# Substitutions in a minibinder against a bacterial tRNA methyltransferase

The target is a bacterial tRNA methyltransferase, or possibly a single domain of one.

Target sequence: MSNVKEKASGEIKIDDSVDLSGEVCPMTFVLTKMRLDELKPGQHLEVILPSGEPMRNVPISVKEEGHKILKVEKMGNMFRLIIEKS

The site is mostly helical, with a hydrophobic patch beside a more polar stretch. A 93-residue minibinder meets it with its first and third helices.

Starting binder: SLAEGRKRRRLPMMLRILREFAAYAPEAIEMLKEKLKESKDKEKRRRLRKVIKGDKQLQKDIKRALKEQESDYADRVIDRALKLMLDFYLLQQ

The predicted pose of the binder on its target:
Amino acid sequence: MSNVKEKASGEIKIDDSVDLSGEVCPMTFVLTKMRLDELKPGQHLEVILPSGEPMRNVPISVKEEGHKILKVEKMGNMFRLIIEKS
Amino acid sequence: SLAEGRKRRRLPMMLRILREFAAYAPEAIEMLKEKLKESKDKEKRRRLRKVIKGDKQLQKDIKRALKEQESDYADRVIDRALKLMLDFYLLQQ
């Protein structure tokens, strides 16, 4: 099995973006899944999540479904995630 | 089967998600009831009543899923919850 070396340059292409900072669980999970279901493998979803339960539940759920979390960026009391559809 | 094995390993996550739906469902019903009082659109009123009824049944199904902790049933209840909460979201627009 070969390892793919991550490039240190360039911005990740964002194919869809959703701001869920005003939502609560389980709606943050529902809406993230809905947006991912609309993407093709290899495409990238940007999600803004509030802290708390959504940041605990959403990342675990997308990993369990086989997607990759490419970036997690804290923005005050919110988080920016970039998720690659598997 | 491999699919059954993956479902069993996901059970703790499924139960946690079900607890989130159970905590949310009463608030969702109250919000839908308020929308129903204000709506004059016959088709929207029909959809609101259907979602409210479905949400009440979902609460019962979640309680059963949390008690029995069986992965196939938990998975089916999550699928129903996803569809119902999407309908709820669209009706809030």

The target's patch includes Pro26, Met27, Phe29, Val30, Leu31 and Met34, and its polar stretch includes Glu53, Asn57, Ser61 and Glu64. Nothing here is measured: all structures and effects on binding are computed predictions.

## Tyr24Arg

What happens to affinity for the target when Tyr24Arg is introduced into the binder?

Predicted affinity falls. Binder Tyr24, on the first helix, rests against target Pro26 and Met27, whereas the arginine variant cannot be placed reliably on the target. A flexible, charged side chain is probably a poor cover for these nonpolar residues. The starting design remains the current lead.

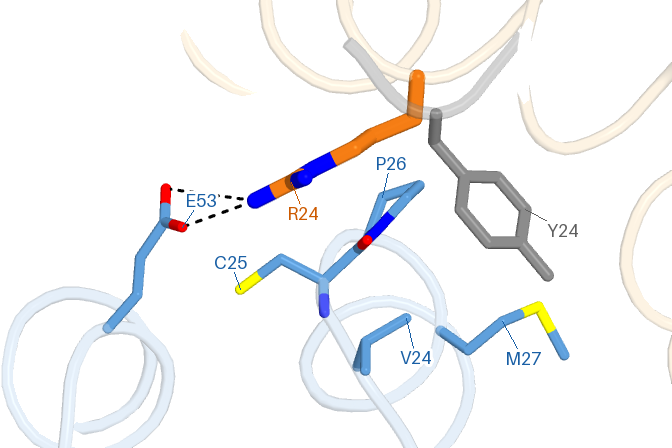
Tyr24Arg, with the old side chain in gray, the new one in orange, and target residues including Pro26 and Met27 in blue. Each close-up shows one of several predicted models, with close polar atoms joined by dashes; the text counts only contacts that most of the models share.

## Met85Phe

What is the net effect on binding when the current lead is altered to give the Met85Phe variant?

A net gain is predicted. Both side chains reach from the third helix to target Met27, and the rigid ring may fit it more snugly. Binder Ile78 also gains contact with target Phe29, and binder Phe88 with target Met27. This variant becomes the current lead.

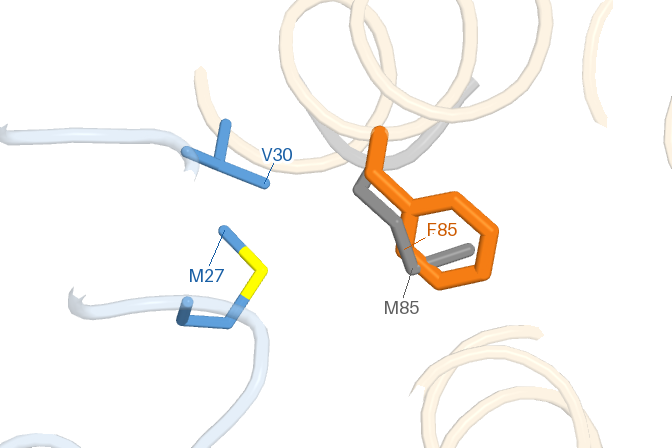
Met85Phe with target Met27 and Val30.

## Ile17Met

Suppose Ile17Met were present. Would this design become a poorer binder?

No, it is expected to be about as good as before. Either side chain on the first helix lies against target Phe29, so the nonpolar contact survives. The contacts just gained by binder Ile78 and Phe88 disappear without evident net cost. The current lead keeps isoleucine.

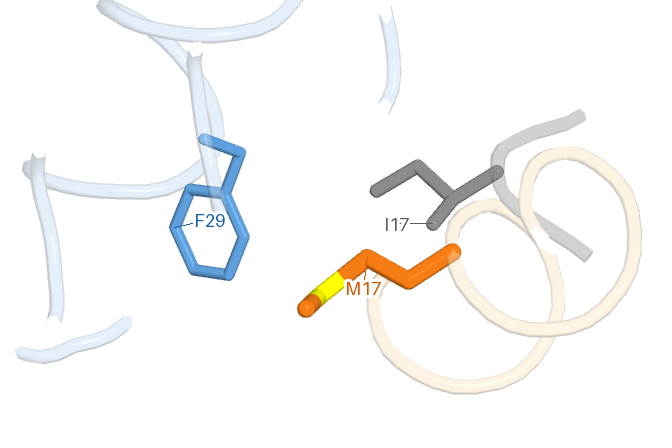
Ile17Met with target Phe29.

## Phe88Arg

How does Phe88Arg affect the binder's affinity for the target?

Computed affinity decreases sharply. In the current lead, binder Phe88 joins Tyr24, Phe85 and Tyr89 around target Met27. With arginine, no dependable binding arrangement emerges, perhaps because a charge disrupts this aromatic enclosure. The substitution is dropped.

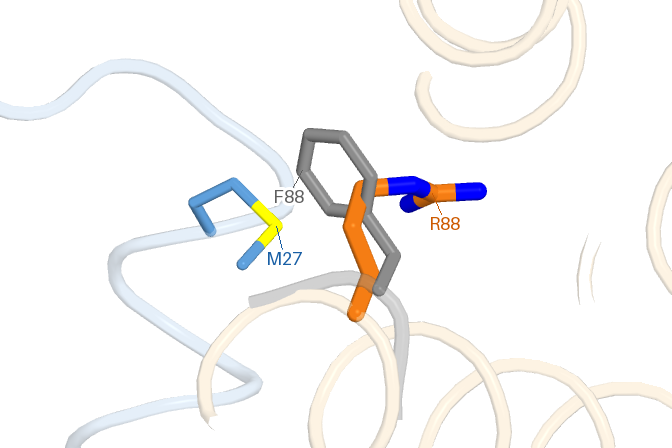
Phe88Arg laid onto the earlier design's pose, with target Met27.

## Tyr24His/Tyr89Ile

Could Tyr24His/Tyr89Ile weaken the interaction with the target?

Yes, it is predicted to weaken it greatly. Binder Tyr24 covers target Val24, Pro26 and Met27, while binder Tyr89, on the third helix, meets target Met27 and Leu31. The variant's placement is uncertain. Both replacements are smaller and may leave target Met27 exposed, but their effects cannot be separated. Neither is kept.

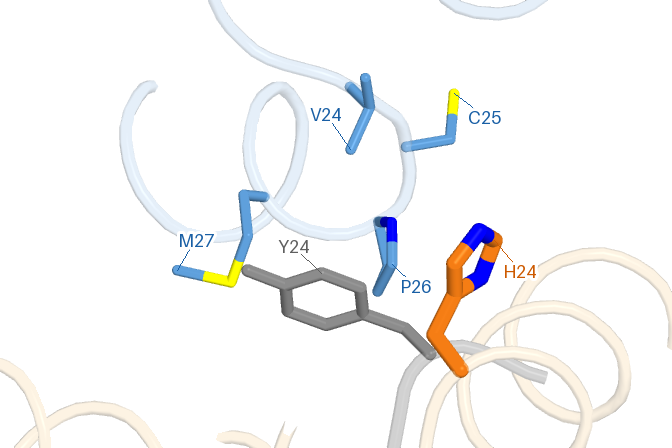
Tyr24His laid onto the earlier design's pose, with target Val24, Cys25, Pro26 and Met27.

## Glu20Leu/Phe88Gln

Would the Glu20Leu/Phe88Gln variant hurt the binder's grip on the target?

Yes, modelled binding weakens. Binder Glu20, on the first helix, touches target Cys25 and Pro26 and hydrogen-bonds to target Asn57, though it lies near the target's negative Glu53. Leucine removes the like charge but retains only the Cys25 contact, while binder Gln88 lets go of target Met27. Binder Arg10, Tyr24 and Ile78 lose contacts too. Either substitution could be responsible, and both are discarded.

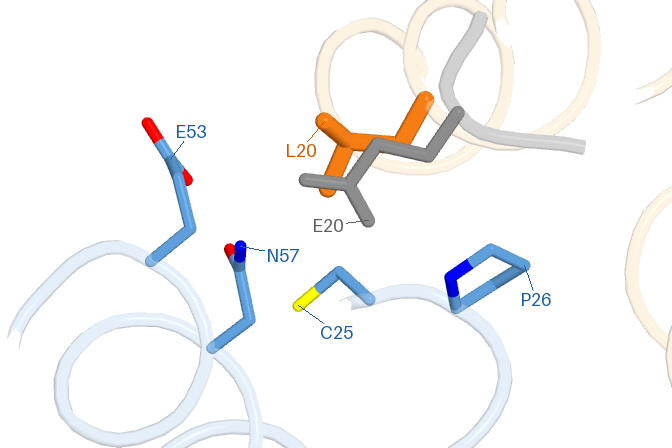
Glu20Leu with target Cys25, Pro26, Glu53 and Asn57.

## Arg16His

What happens to affinity when Arg16His is introduced?

Predicted affinity holds steady. Histidine at this first-helix position preserves arginine's hydrogen bond to target Asn57, which may be why it is tolerated. Binder Glu20 loses its own bond to that asparagine with no apparent penalty. The current lead is unchanged.

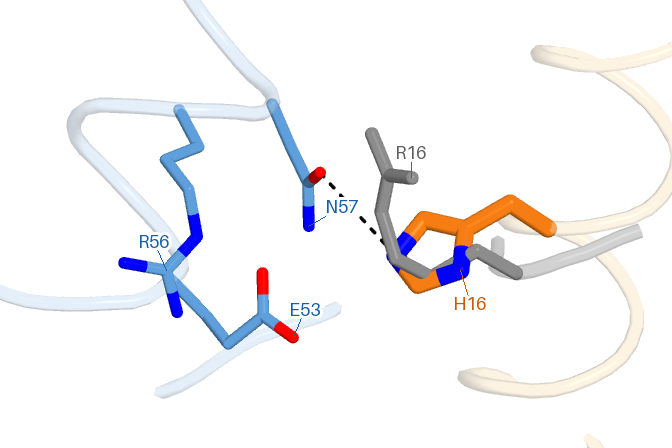
Arg16His with target Glu53, Arg56 and Asn57.

## Phe21Leu

What is the net effect on binding of altering the current lead with Phe21Leu?

A large net loss is predicted. Binder Phe21 extends from the first helix into the hydrophobic patch, against target Pro26, Phe29 and Val30. The leucine variant finds no convincing position on the target. Since leucine is also nonpolar, the ring's size and flat shape probably matter. Phenylalanine stays.

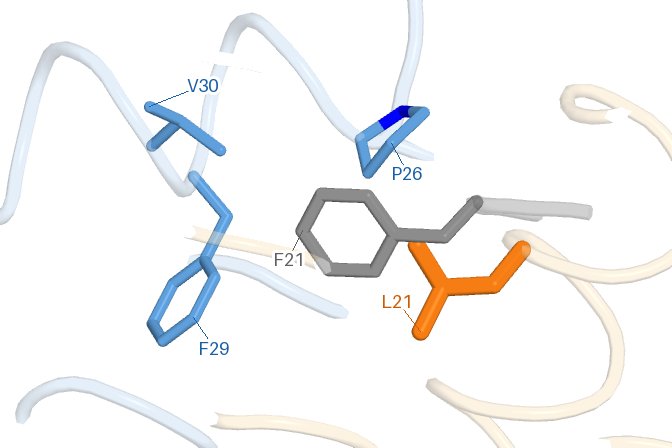
Phe21Leu with target Pro26, Phe29 and Val30.

## Glu20His

Suppose the binder carried Glu20His. Would it bind more poorly?

Yes, it is expected to. Histidine keeps glutamate's contacts with target Cys25 and Pro26 and its hydrogen bond to target Asn57, and it rests against target Glu53 without a like charge. Those local contacts do not explain the decline, though binder Phe88 does slip away from target Met27. The variant is set aside.

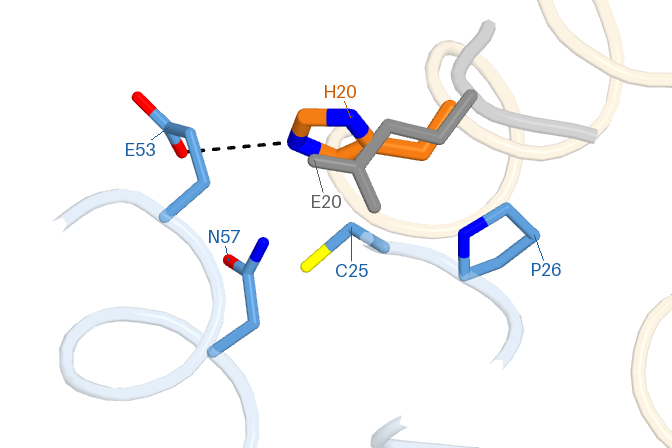
Glu20His with target Cys25, Pro26, Glu53 and Asn57.

## Met13Asn/Met14His

What effect does Met13Asn/Met14His have on affinity?

Computed affinity increases. In the current lead, binder Met13 on the first helix leans on target Ile60 and Ser61. Asparagine still touches Ile60 and forms hydrogen bonds to target Ser61 and Glu64. Binder Met14 has no consistent target contact, and His14 only grazes target Glu64. An amide plausibly suits this polar stretch, but neither substitution is tested alone. Both enter the current lead.

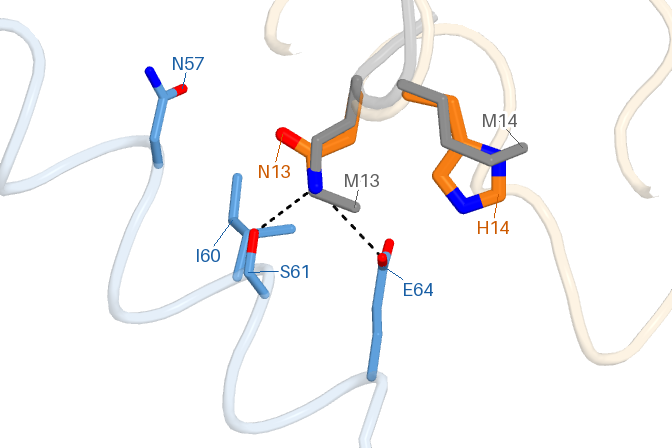
Met13Asn/Met14His with target Asn57, Ile60, Ser61 and Glu64.

## Arg16Ile

Could Arg16Ile weaken the interaction?

Yes, a weaker interaction is predicted. Binder Arg16 now lies along target Arg56 and Asn57, despite sharing a positive charge with the former. Isoleucine only brushes Asn57, and binder Phe88 loses target Met27. A short, branched, nonpolar side chain seems less able to engage the asparagine than arginine or histidine. Arginine is retained.

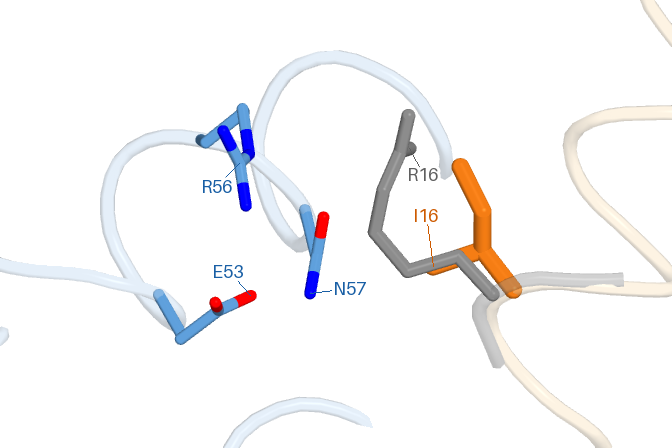
Arg16Ile with target Glu53, Arg56 and Asn57.

## Phe85Leu

Would the Phe85Leu variant loosen the binder's grip?

Yes, modelled binding is much weaker. Leucine touches target Met27 just as phenylalanine does, so the contacts alone do not account for the loss. Phenylalanine also outranks methionine here, which suggests that a broad aromatic face serves better than an aliphatic chain. The current lead keeps Phe85.

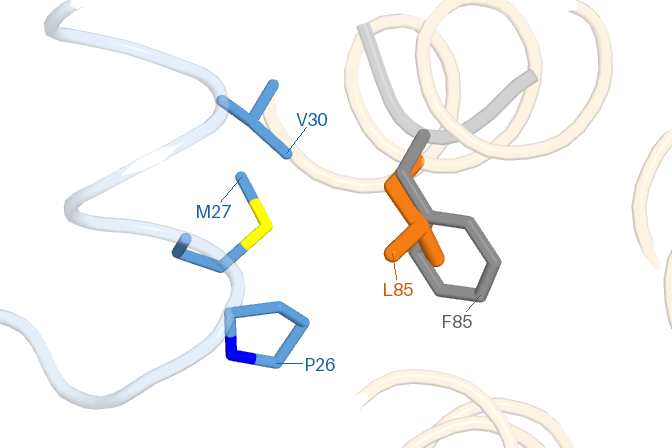
Phe85Leu with target Pro26, Met27 and Val30.

## Ile17Met alongside Asn13 and His14

What happens to affinity when Ile17Met is introduced now that the binder carries Asn13 and His14?

Predicted affinity rises markedly. Methionine, like isoleucine, sits against target Phe29, and binder Leu86 gains contact with target Val30. That small change hardly explains so large a gain. The same substitution is neutral without Met13Asn/Met14His, so its value depends on its surroundings. Perhaps the smaller binder Asn13, one helical turn away, leaves methionine room to settle. This variant becomes the current lead.

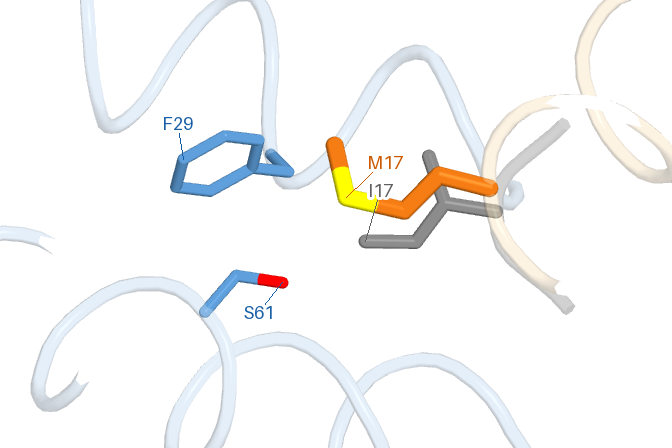
Ile17Met with target Phe29 and Ser61.

## Phe21Ile

What is the net effect when the current lead becomes the Phe21Ile variant?

A heavy loss in binding is predicted. Binder Phe21 spans target Pro26 and Val30, but isoleucine reaches only the proline. Binder Phe85 picks up target Pro26 while binder Glu20 loses it. Binder Leu82 also leaves target Lys33, and binder Arg10 loses its hydrogen bond to the backbone of target Glu64. As with leucine, a smaller side chain seems unable to replace the ring, which stays.

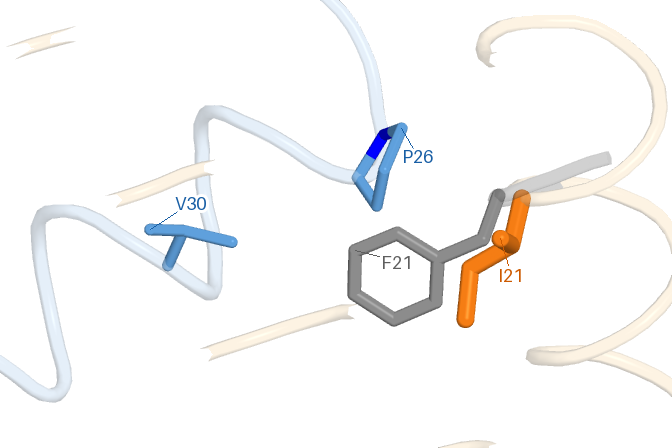
Phe21Ile with target Pro26 and Val30.

## Glu20Ile/Leu82Asp

Suppose Glu20Ile/Leu82Asp were present. Would the result be a poorer binder?

Yes, a far poorer one is expected. Binder Leu82, on the third helix, nestles against target Phe29, Val30 and Lys33, and binder Glu20 hydrogen-bonds to target Asn57. The variant yields no trustworthy complex. Burying aspartate against nonpolar residues is probably costly, and isoleucine's side chain cannot hydrogen-bond, so both may contribute. Neither is carried forward.

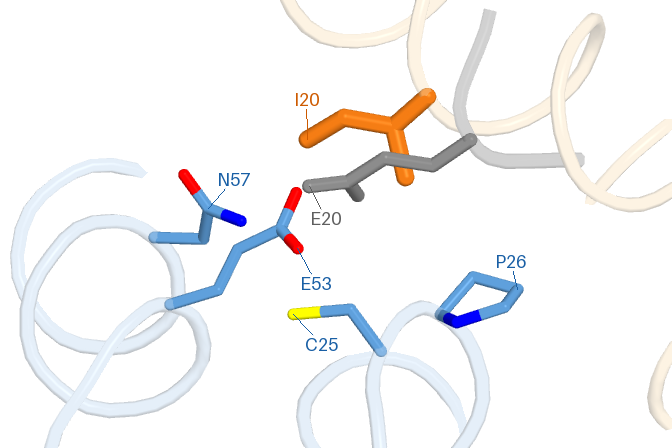
Glu20Ile with target Cys25, Pro26, Glu53 and Asn57.

## Tyr89Phe

How does Tyr89Phe affect affinity for the target?

It has no discernible effect on computed affinity. Both rings lie against target Met27 and Leu31, suggesting that the tyrosine hydroxyl adds little here. The current lead keeps tyrosine.

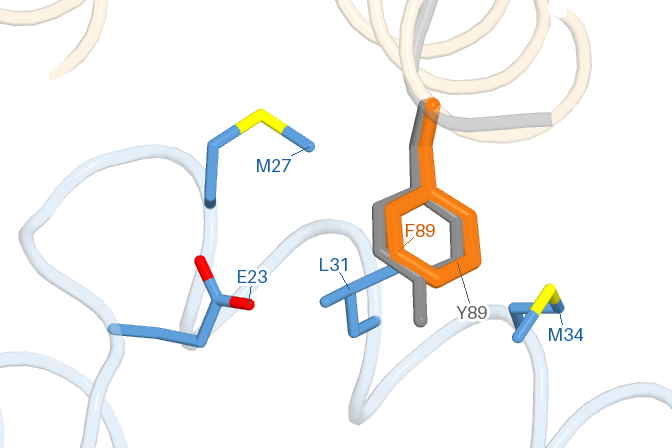
Tyr89Phe with target Glu23, Met27, Leu31 and Met34.

## Glu20Met/Phe21Met

Could Glu20Met/Phe21Met weaken the interaction?

Yes, substantial weakening is predicted. Binder Met20 touches target Cys25, Glu53 and Asn57 but lacks glutamate's hydrogen bond and its contact with target Pro26. Binder Met21 keeps target Pro26 and loses Val30. Binder Arg16 trades target Asn57 for a salt bridge to Glu53, but like charges approach each other elsewhere and binder Phe88 loses target Met27. The result fits the other replacements of binder Phe21, although the cause is not isolated. The pair is dropped.

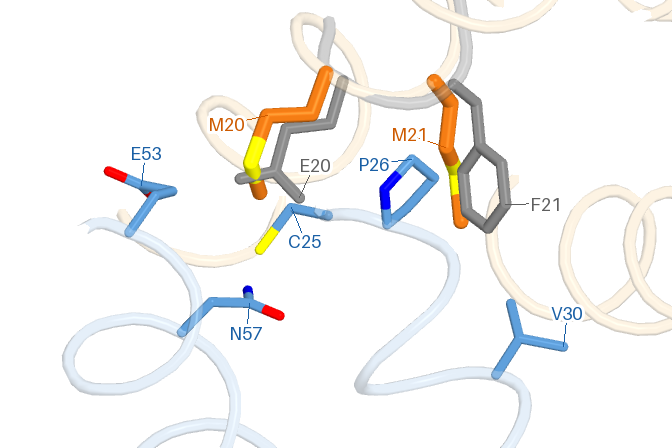
Glu20Met/Phe21Met with target Cys25, Pro26, Val30, Glu53 and Asn57.

## Leu90Val

Would the Leu90Val variant hurt the binder's grip?

No, modelled binding holds steady. Binder Leu90, near the end of the third helix, only skims target Met34, and valine makes no lasting contact. There is probably little to lose at this edge of the interface. The current lead is unchanged.

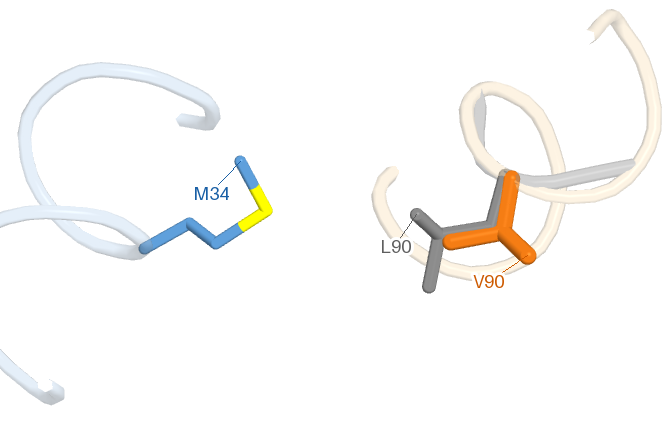
Leu90Val with target Met34.

## Met13Asn/Met14His/Ile17Met/Met85Phe

The best design overall carries these four substitutions. It is predicted to bind far better than the starting design, and its interface is modelled with confidence.

Final binder: SLAEGRKRRRLPNHLRMLREFAAYAPEAIEMLKEKLKESKDKEKRRRLRKVIKGDKQLQKDIKRALKEQESDYADRVIDRALKLFLDFYLLQQ

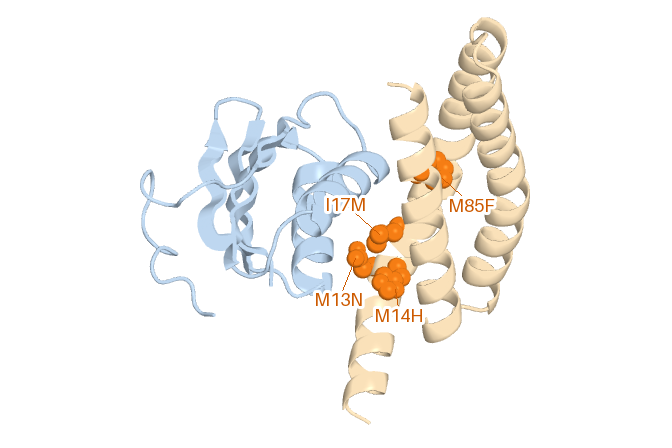
The whole final complex, with the target in pale blue, the binder in pale orange and the Met13Asn/Met14His/Ile17Met/Met85Phe side chains as orange spheres.

## What does this target want from a binder?

Over the hydrophobic patch, the predictions favor aromatic rings: binder Phe21 on target Pro26 and Val30, and binder Tyr24, Phe85, Phe88 and either Tyr89 or Phe89 around target Met27. Binder Leu82 and Leu86 extend this nonpolar cover. Against target Phe29, binder Met17 is preferred to isoleucine once Asn13 and His14 are present.

Along the polar stretch, they favor side chains that can hydrogen-bond. Binder Asn13, tested only together with His14, engages target Ser61 and Glu64. Arginine or histidine suits binder position 16 beside target Asn57, and binder Glu20 outranks histidine despite the nearby target Glu53.

The predictions argue against aliphatic side chains at binder positions 21 and 85, isoleucine at 16, arginine at 24 or 88 and, less certainly, aspartate at 82.